# Fitting a nanobody to the helices of NusB

How does a binder cover a surface that mixes aromatic rings and greasy side chains with polar groups? It must bury the nonpolar parts snugly without stranding hydrogen-bond donors or acceptors. That is the problem at this largely helical site on the transcription antitermination factor NusB from Mesomycoplasma.

Target sequence: MEQKVKNHKTRRVYREEIISVIYPFELQDIKLDSNKIFDDFDLDNQQIKTIEFIEKHYDFFKNIIIPFLSENSNWNKIKPLIRSILLLGVFELNYLDKKIVINEFVEITKDFTLKGDKDFKLVNAILDKVSKYYEENLTNSKN

Starting nanobody (VHH): EVQLVESGGGLVQAGGSLRLSCVASGITIGKHFMAWYRQPPGNERDWVATIFVDFTDYADSVKGRFTVSRDNAKNTLYLQMNSLEPEDTATYYCWDLKHQIWGQGTLVTVSS

Structure prediction before any mutation:
Amino acid sequence: MEQKVKNHKTRRVYREEIISVIYPFELQDIKLDSNKIFDDFDLDNQQIKTIEFIEKHYDFFKNIIIPFLSENSNWNKIKPLIRSILLLGVFELNYLDKKIVINEFVEITKDFTLKGDKDFKLVNAILDKVSKYYEENLTNSKN
Amino acid sequence: EVQLVESGGGLVQAGGSLRLSCVASGITIGKHFMAWYRQPPGNERDWVATIFVDFTDYADSVKGRFTVSRDNAKNTLYLQMNSLEPEDTATYYCWDLKHQIWGQGTLVTVSS
């Protein structure tokens, strides 16, 4: 991946800011509204487009994740922060290498959670299963 | 060289129908995430419809009137537009999330 040096923020900060934008809506169980969030953060155009896309397709990304939850879990039982992390991770899996995405989101999860929390294992397992789902549903013919 | 090429736009009277096509080359569209957007004159690009595997979704303003579909044998995404209204006038763009590419657009003009 080529990151042009615009020198505004790192890829980790890019992701963390997006997650931070989504998180209050998940915490309060209200619908993500990109018009209000853009005013509260110094987001760049790529971040804004990503948030808008997740907003418009929220139920779609949620429904990709749900089948891979354990039998005794559901979307509402997942911590709001973890839901926010998963939404962005599942989005990025559509166009970035799975090893890069999974590594980044596991590390972000560890940074946002307490030592001893097992949330990174859930993030890892879900993103791995989603990546395999994407691989099975796309052709093998394109670079 | 991955390309998306839209066609099927044109001038149509309100109440009419058009079917837009988006032909992909350099990739096989399969079941991966694709969407239609539109850009009304003097406005920003707005989301219209999305398809991934068997999932479809629509903007409220087009729900019930527009249908997105694809034909894998023809490597083509479609937008069937019925009951067209003047506010549907826009350049319509096909978008591929995986490669993050847009088509060139096809102009739809709906006259009263």
């Amino acid at each position: 991946m080529e990151q042009k040096v615009k020198n505004h923020k790192t890829r980790r900060v890019y992701r963390e800011e997006i997650i931070s934008v989504i998180y209050p809506f998940e915490l309060q169980d209200i619908k993500l509204d990109s018009n209000k969030i853009f005013d509260d953060f110094d987001l760049d155009n790529q971040q804004i487009k990503t948030i808008e896309f997740i907003e418009k397709h929220y139920d779609f990304f949620k429904n990709i994740i749900i089948p891979f939850l354990s039998e005794n879990s559901n979307w509402n039982k997942i911590k709001p922060l973890i839901r926010s992390i998963l939404l962005l991770g599942v989005f990025e899996l559509n166009y970035l290498d799975k090893k890069i995405v999974i590594n980044e989101f596991v590390e972000i999860t560890k940074d946002f959670t307490l030592k001893g929390d097992k949330d990174f294992k859930l993030v890892n397992a879900i993103l791995d299963k989603v990546s395999k789902y994407y691989e099975e549903n796309l052709t093998n013919s394109k670079n | 060289e991955v390309q998306l090429v839209e066609s099927g736009g044109g001038l149509v009277q309100a109440g009419g129908s058009l079917r837009l096509s988006c032909v992909a080359s350099g990739i096989t569209i399969g079941k991966h995430f694709m969407a239609w957007y539109r850009q009304p004159p003097g406005n920003e690009r707005d989301w219209v419809a999305t398809i991934f595997v068997d999932f479809t979704d629509y903007a409220d303003s087009v729900k019930g009137r527009f249908t997105v579909s694809r034909d894998n044998a023809k490597n083509t995404l479609y937008l069937q537009m019925n009951s067209l209204e003047p506010e549907d006038t826009a350049t319509y763009y096909c978008w591929d999330l995986k490669h993050q590419i847009w088509g060139q657009g096809t102009l739809v003009t709906v006259s009263s």

Every structure and outcome here is computed, and none is measured. Residues are numbered sequentially along each chain, not by an antibody scheme. Each trial makes replacements in the binder and is compared with the incumbent, the best design so far.

## Trial 1

Can T50→I be regarded as beneficial for engaging the target?

Result: No, it is predicted to be highly detrimental. The binder's T50, in CDR2, rests against target H57 and hydrogen-bonds to it. Isoleucine adds bulk and removes the hydroxyl, and the variant cannot be placed reliably. The histidine probably favors a small polar partner, so T50 stays.

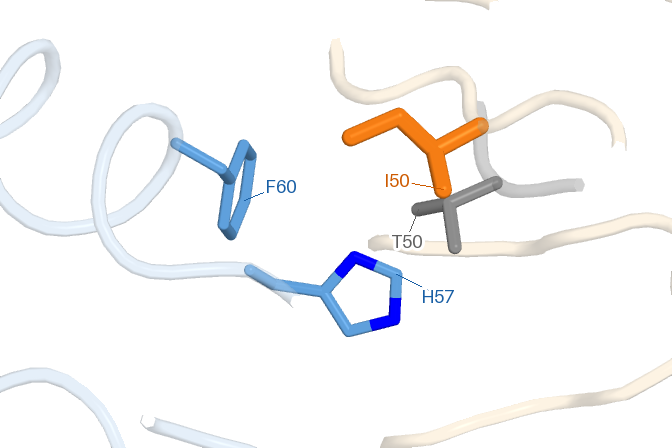
T50→I beside target H57 and F60, with the old side chain gray, the new one orange and target residues blue. In every panel, a dashed line is a polar contact in that particular model; a bond that most other predictions lack is treated as absent in the text.

## Trial 2

What is the expected binding outcome of T50→D + L97→F?

Result: Probably greatly diminished binding. Aspartate puts a charge beside target H57, while phenylalanine puts a rigid ring where the binder's CDR3 leucine meets target F53, F91 and N94. No dependable complex emerges, and either replacement could be responsible. Neither is kept.

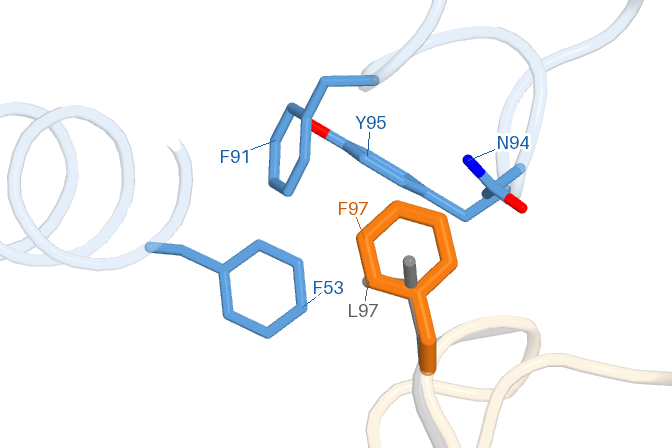
L97→F near target F53, F91, N94 and Y95, with the variant laid onto the earlier design's pose.

## Trial 3

Predicted gain, loss or no change from I27→D + F52→M?

Result: A large loss. The binder's I27, in CDR1, has no consistent target contact, but its F52, in CDR2, lies among target F60, I64, Y133 and Y134. The variant's position is uncertain. Losing that ring is a plausible cause, though aspartate could also disturb CDR1. Both are discarded.

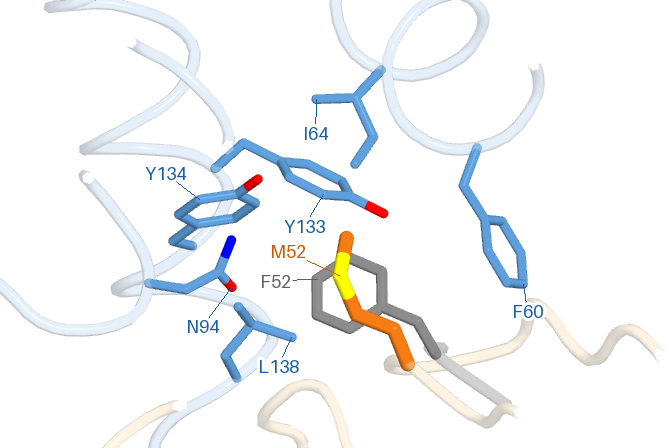
F52→M among target F60, I64, Y133, Y134 and L138.

## Trial 4

Should the F55→I variant be considered a downgrade from the incumbent?

Result: Yes, a predicted downgrade. The binder's F55, in CDR2, leans on target F60, and with isoleucine no convincing arrangement is found. Isoleucine is hydrophobic too, but it branches next to the backbone, which may limit its reach or strain the loop. The incumbent stands.

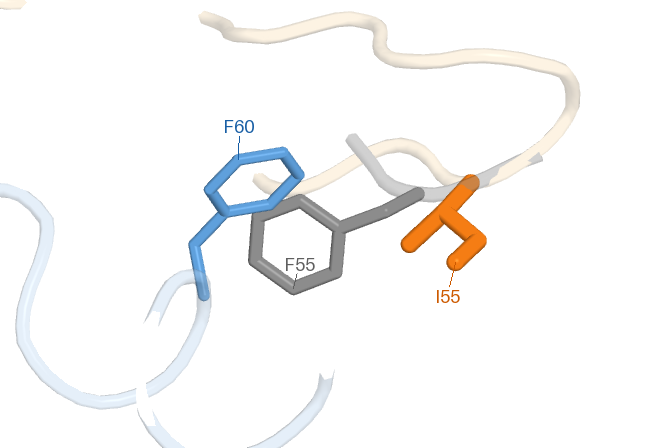
F55→I next to target F60.

## Trial 5

Up, down or flat: predicted binding after L97→M?

Result: Up. Methionine keeps the leucine's contacts with target F53, F91 and N94 and also reaches Y95. Its longer, flexible chain and polarizable sulfur probably suit these aromatic neighbors. Meanwhile, the binder's F33 trades contact with target H57 for N94. This variant becomes the incumbent.

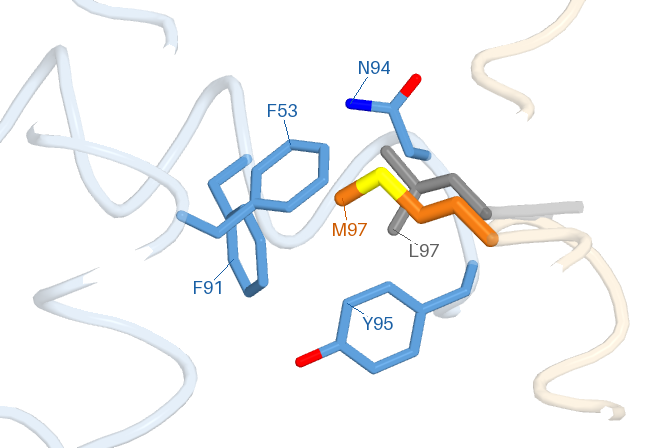
L97→M among target F53, F91, N94 and Y95.

## Trial 6

Can F55→V + W95→F be regarded as helpful for engaging the target?

Result: No, the pair is predicted to be very harmful. Both replacements shrink a binder side chain that meets a target ring: F55 touches F60, and W95, at the base of CDR3, touches F53. The modelled complex is unreliable. Valine shares isoleucine's early branch, but its effect cannot be separated from the loss of tryptophan. Neither is retained.

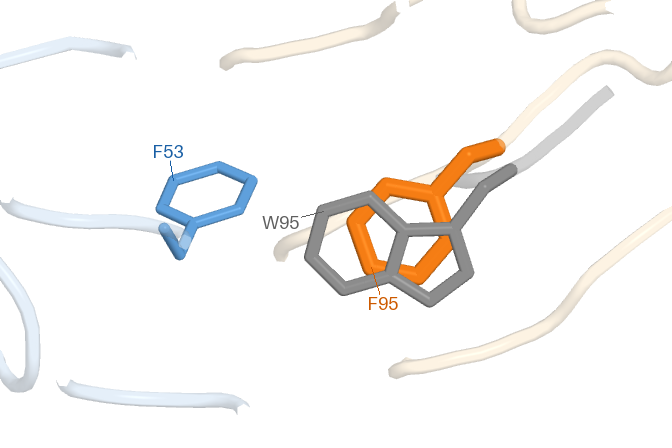
W95→F beside target F53.

## Trial 7

What binding outcome is expected from W95→I alone?

Result: Probably much weaker binding. Isoleucine cannot offer the broad face that the binder's tryptophan presents to target F53, and the variant has no well-defined placement. The indole may both cover that ring and support CDR3. W95 stays.

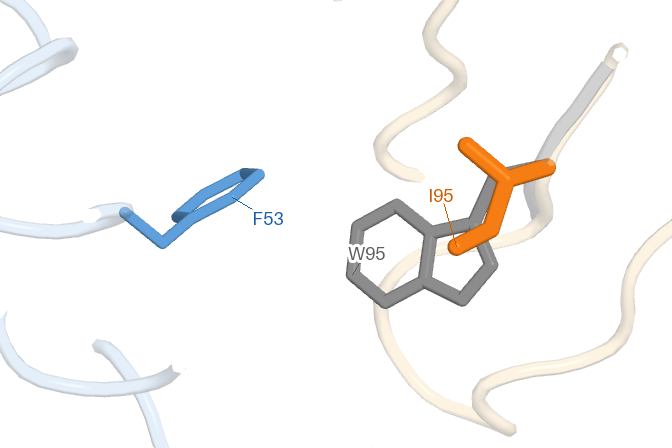
W95→I near target F53, with the variant laid onto the earlier design's pose.

## Trial 8

Gain, loss or no change in modelled binding from F55→K?

Result: Gain. The binder's lysine touches target F60, just as its phenylalanine did, so the contacts alone do not explain the improvement. A long, unbranched chain may lie along the ring while keeping its charge in water, something isoleucine and valine cannot do. K55 joins M97 in the new incumbent.

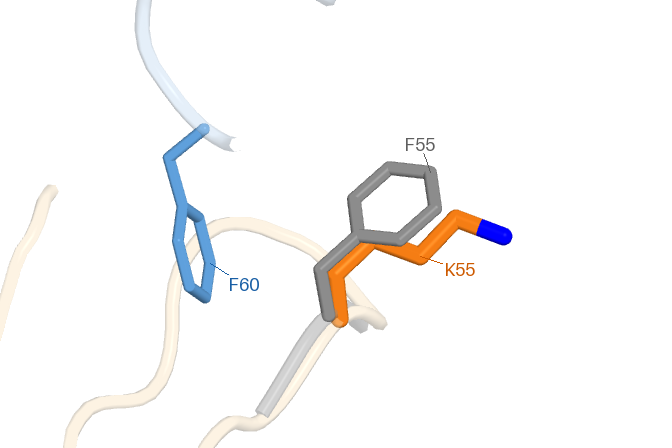
F55→K against target F60.

## Trial 9

Would F33→L be a downgrade from the incumbent?

Result: Yes, a steep predicted downgrade. The binder's F33, in CDR1, now nestles among target F60, F61, I64 and N94. With leucine, the binding geometry becomes uncertain. A smaller, nonplanar side chain probably fills this space poorly, so F33 stays.

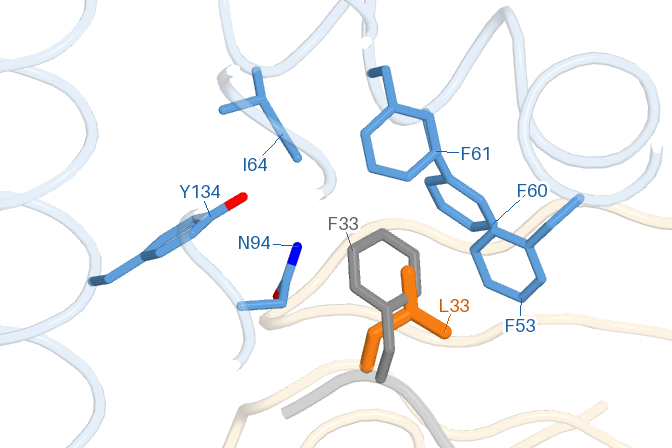
F33→L among target F53, F60, F61, I64 and N94.

## Trial 10

Up, down or flat: computed binding after H32→W?

Result: Down. The binder's H32, in CDR1, touches target L138 and hydrogen-bonds to its backbone. Tryptophan preserves both interactions, reaches target Y134 and adds a hydrogen bond to T139. These contacts do not explain the decline, a reminder that touching more of a target need not help. H32 is kept.

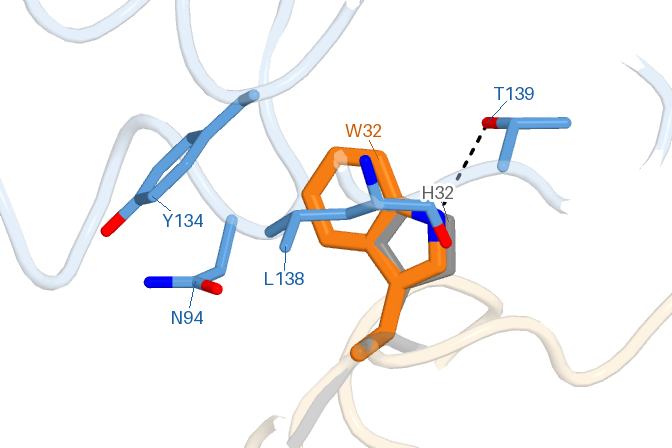
H32→W near target Y134, L138 and T139.

## Trial 11

Can G30→L + F33→M be regarded as beneficial?

Result: No, the prediction is strongly unfavorable. The binder's G30 only grazes target L138, and leucine there adds bulk and restricts the CDR1 backbone. Methionine removes the ring that meets target F60, F61, I64 and N94. No trustworthy complex results, and this trial cannot divide the blame. Both are dropped.

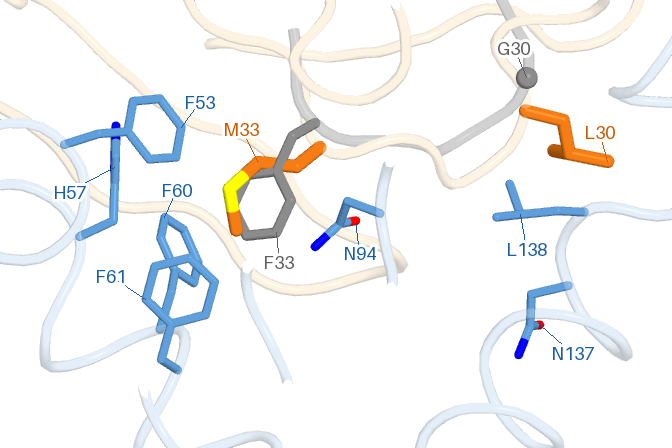
G30→L + F33→M, with target residues including F60, F61, N94 and L138.

## Trial 12

What is the expected binding outcome of H32→T?

Result: Probably unchanged binding. The binder's threonine still touches target L138 but lacks histidine's hydrogen bond to that backbone. The bond therefore seems dispensable here, and modest size may matter more, given how tryptophan fared. The incumbent keeps H32.

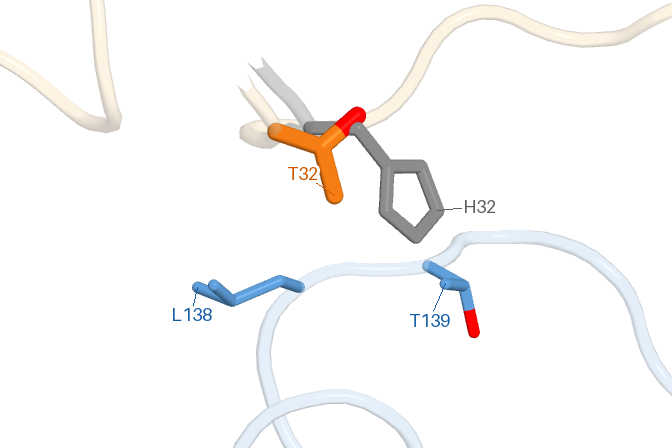
H32→T beside target L138 and T139.

## Trial 13

Predicted gain, loss or no change from F33→M by itself?

Result: A large loss. Again there is no credible placement, so this replacement is damaging even without G30→L. Methionine suits binder position 97, but the space by target F60, F61 and I64 seems to need a flat, rigid ring. F33 remains.

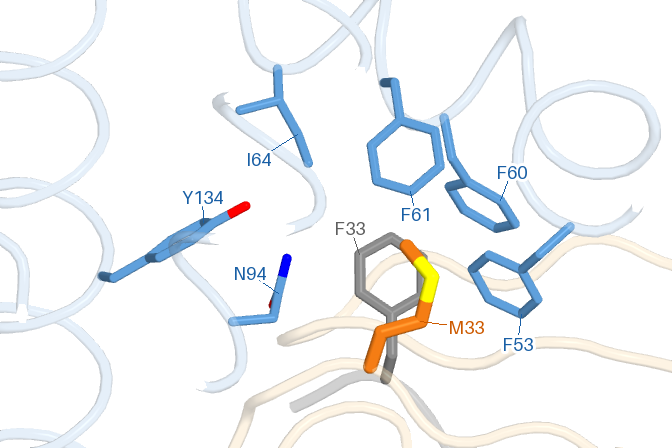
F33→M among target F53, F60, F61, I64 and N94.

## Trial 14

Should T28→Y + F33→I be considered a downgrade?

Result: Yes, a severe one in the prediction. Tyrosine enlarges a CDR1 residue that merely brushes target N140, while isoleucine removes the binder's ring from beside target F60 and F61. The complex is poorly defined. The other replacements of F33 make isoleucine the likelier culprit, though tyrosine is untested alone. Neither is adopted.

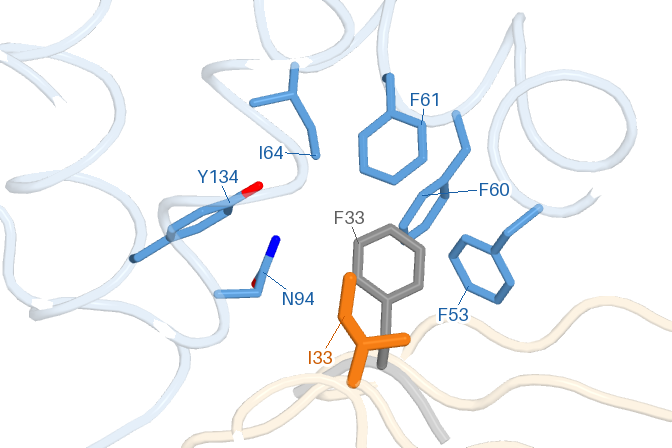
F33→I among target F53, F60, F61, I64 and N94.

## Trial 15

Up, down or flat: predicted binding after K55→R + D57→N?

Result: Up. Both CDR2 positions stay in contact with target F60, and the binder's N57 adds a hydrogen bond to the backbone of target K56. Asparagine's amide can donate such a bond, which charged aspartate cannot, and arginine's flat guanidinium may suit the ring. Neither can be credited separately, and both enter the new incumbent.

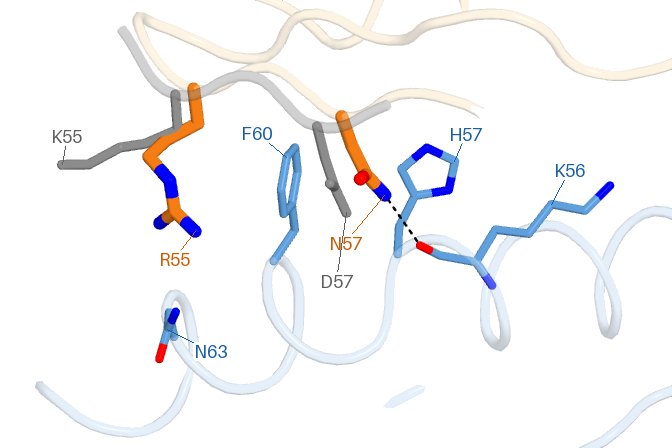
K55→R + D57→N near target K56, H57, F60 and N63.

## Trial 16

Can F52→L be regarded as good for engaging the target?

Result: No, it is predicted to do major harm. The binder's F52 now touches target F60, I64 and L138. Leucine keeps F60 and finds Y134, but loses I64 and L138. The binder's K31 and H32 also lose their hydrogen bonds to the target's L138 backbone, and K31 no longer rests on that residue.

New contacts form from binder K31 to target N137, binder T50 to target F60 and binder V53 to target Y133, but they evidently do not compensate. The ring probably helps seat the neighboring CDR1 loop, so F52 stays.

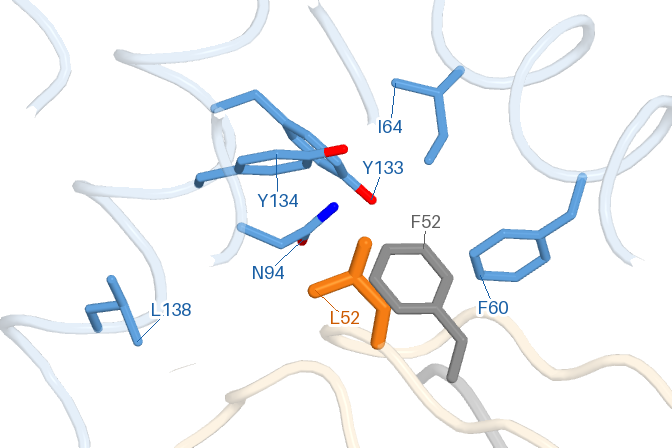
F52→L among target F60, I64, Y133, Y134 and L138.

## Trial 17

What binding outcome is expected from V53→T + K98→V?

Result: Probably far weaker binding. The binder's V53, in CDR2, only skims target Y133 and L138, and its K98, in CDR3, is in marginal contact with target N94, Y95 and T139. The variant cannot be positioned with confidence, which such light contacts do not explain. Adding a hydroxyl or removing a long, charged chain might alter loop shape. Neither replacement is kept.

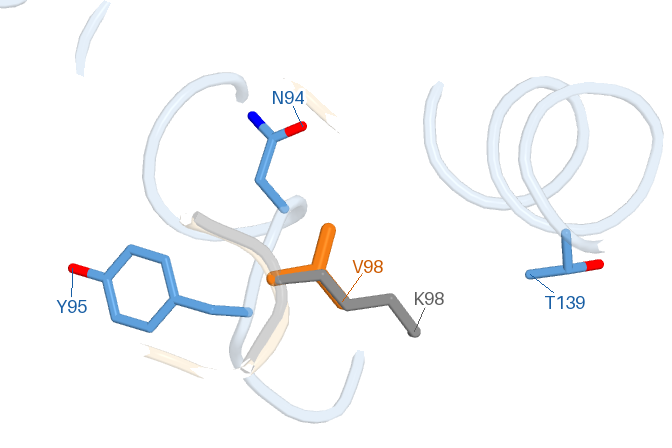
K98→V near target N94, Y95 and T139, with the variant laid onto the earlier design's pose.

## What this target wants

The best design comes from trial 15 and differs from the start by F55→R + D57→N + L97→M. It is predicted to bind far better than the starting nanobody, with a confidently modelled interface.

Final sequence: EVQLVESGGGLVQAGGSLRLSCVASGITIGKHFMAWYRQPPGNERDWVATIFVDRTNYADSVKGRFTVSRDNAKNTLYLQMNSLEPEDTATYYCWDMKHQIWGQGTLVTVSS

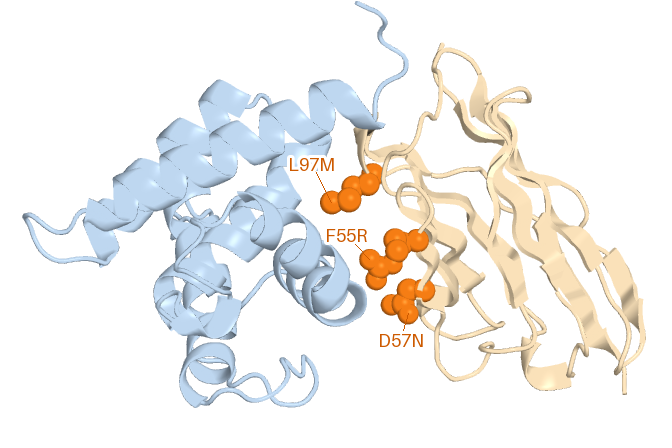
The whole final complex, with the target pale blue, the binder pale orange and side chains that differ from the start as orange spheres.

The predictions favor an aromatic core on the binder: F33 among target F53, F60, F61, I64 and N94, F52 against target F60, I64 and L138, and W95 against target F53. Beside this core, they favor flexible methionine at binder position 97, reaching target F53, F91, N94 and Y95.

Around target F60, they favor a long, positively charged side chain at binder position 55, best as arginine paired with N57, which bonds to the target's K56 backbone. The binder's T50 supplies a small hydroxyl partner for target H57. At target L138, binder K31 makes a backbone-to-backbone hydrogen bond, and position 32 accepts histidine or threonine. Binder W47 meets target K56 and H57, and Q100 meets target Y95, though neither is varied here.

The predictions disfavor aliphatic substitutes for the core rings, isoleucine at binder positions 50 and 55, and tryptophan at position 32. They also counsel care with residues that scarcely touch the target, since changing V53 and K98 together sharply lowers predicted binding.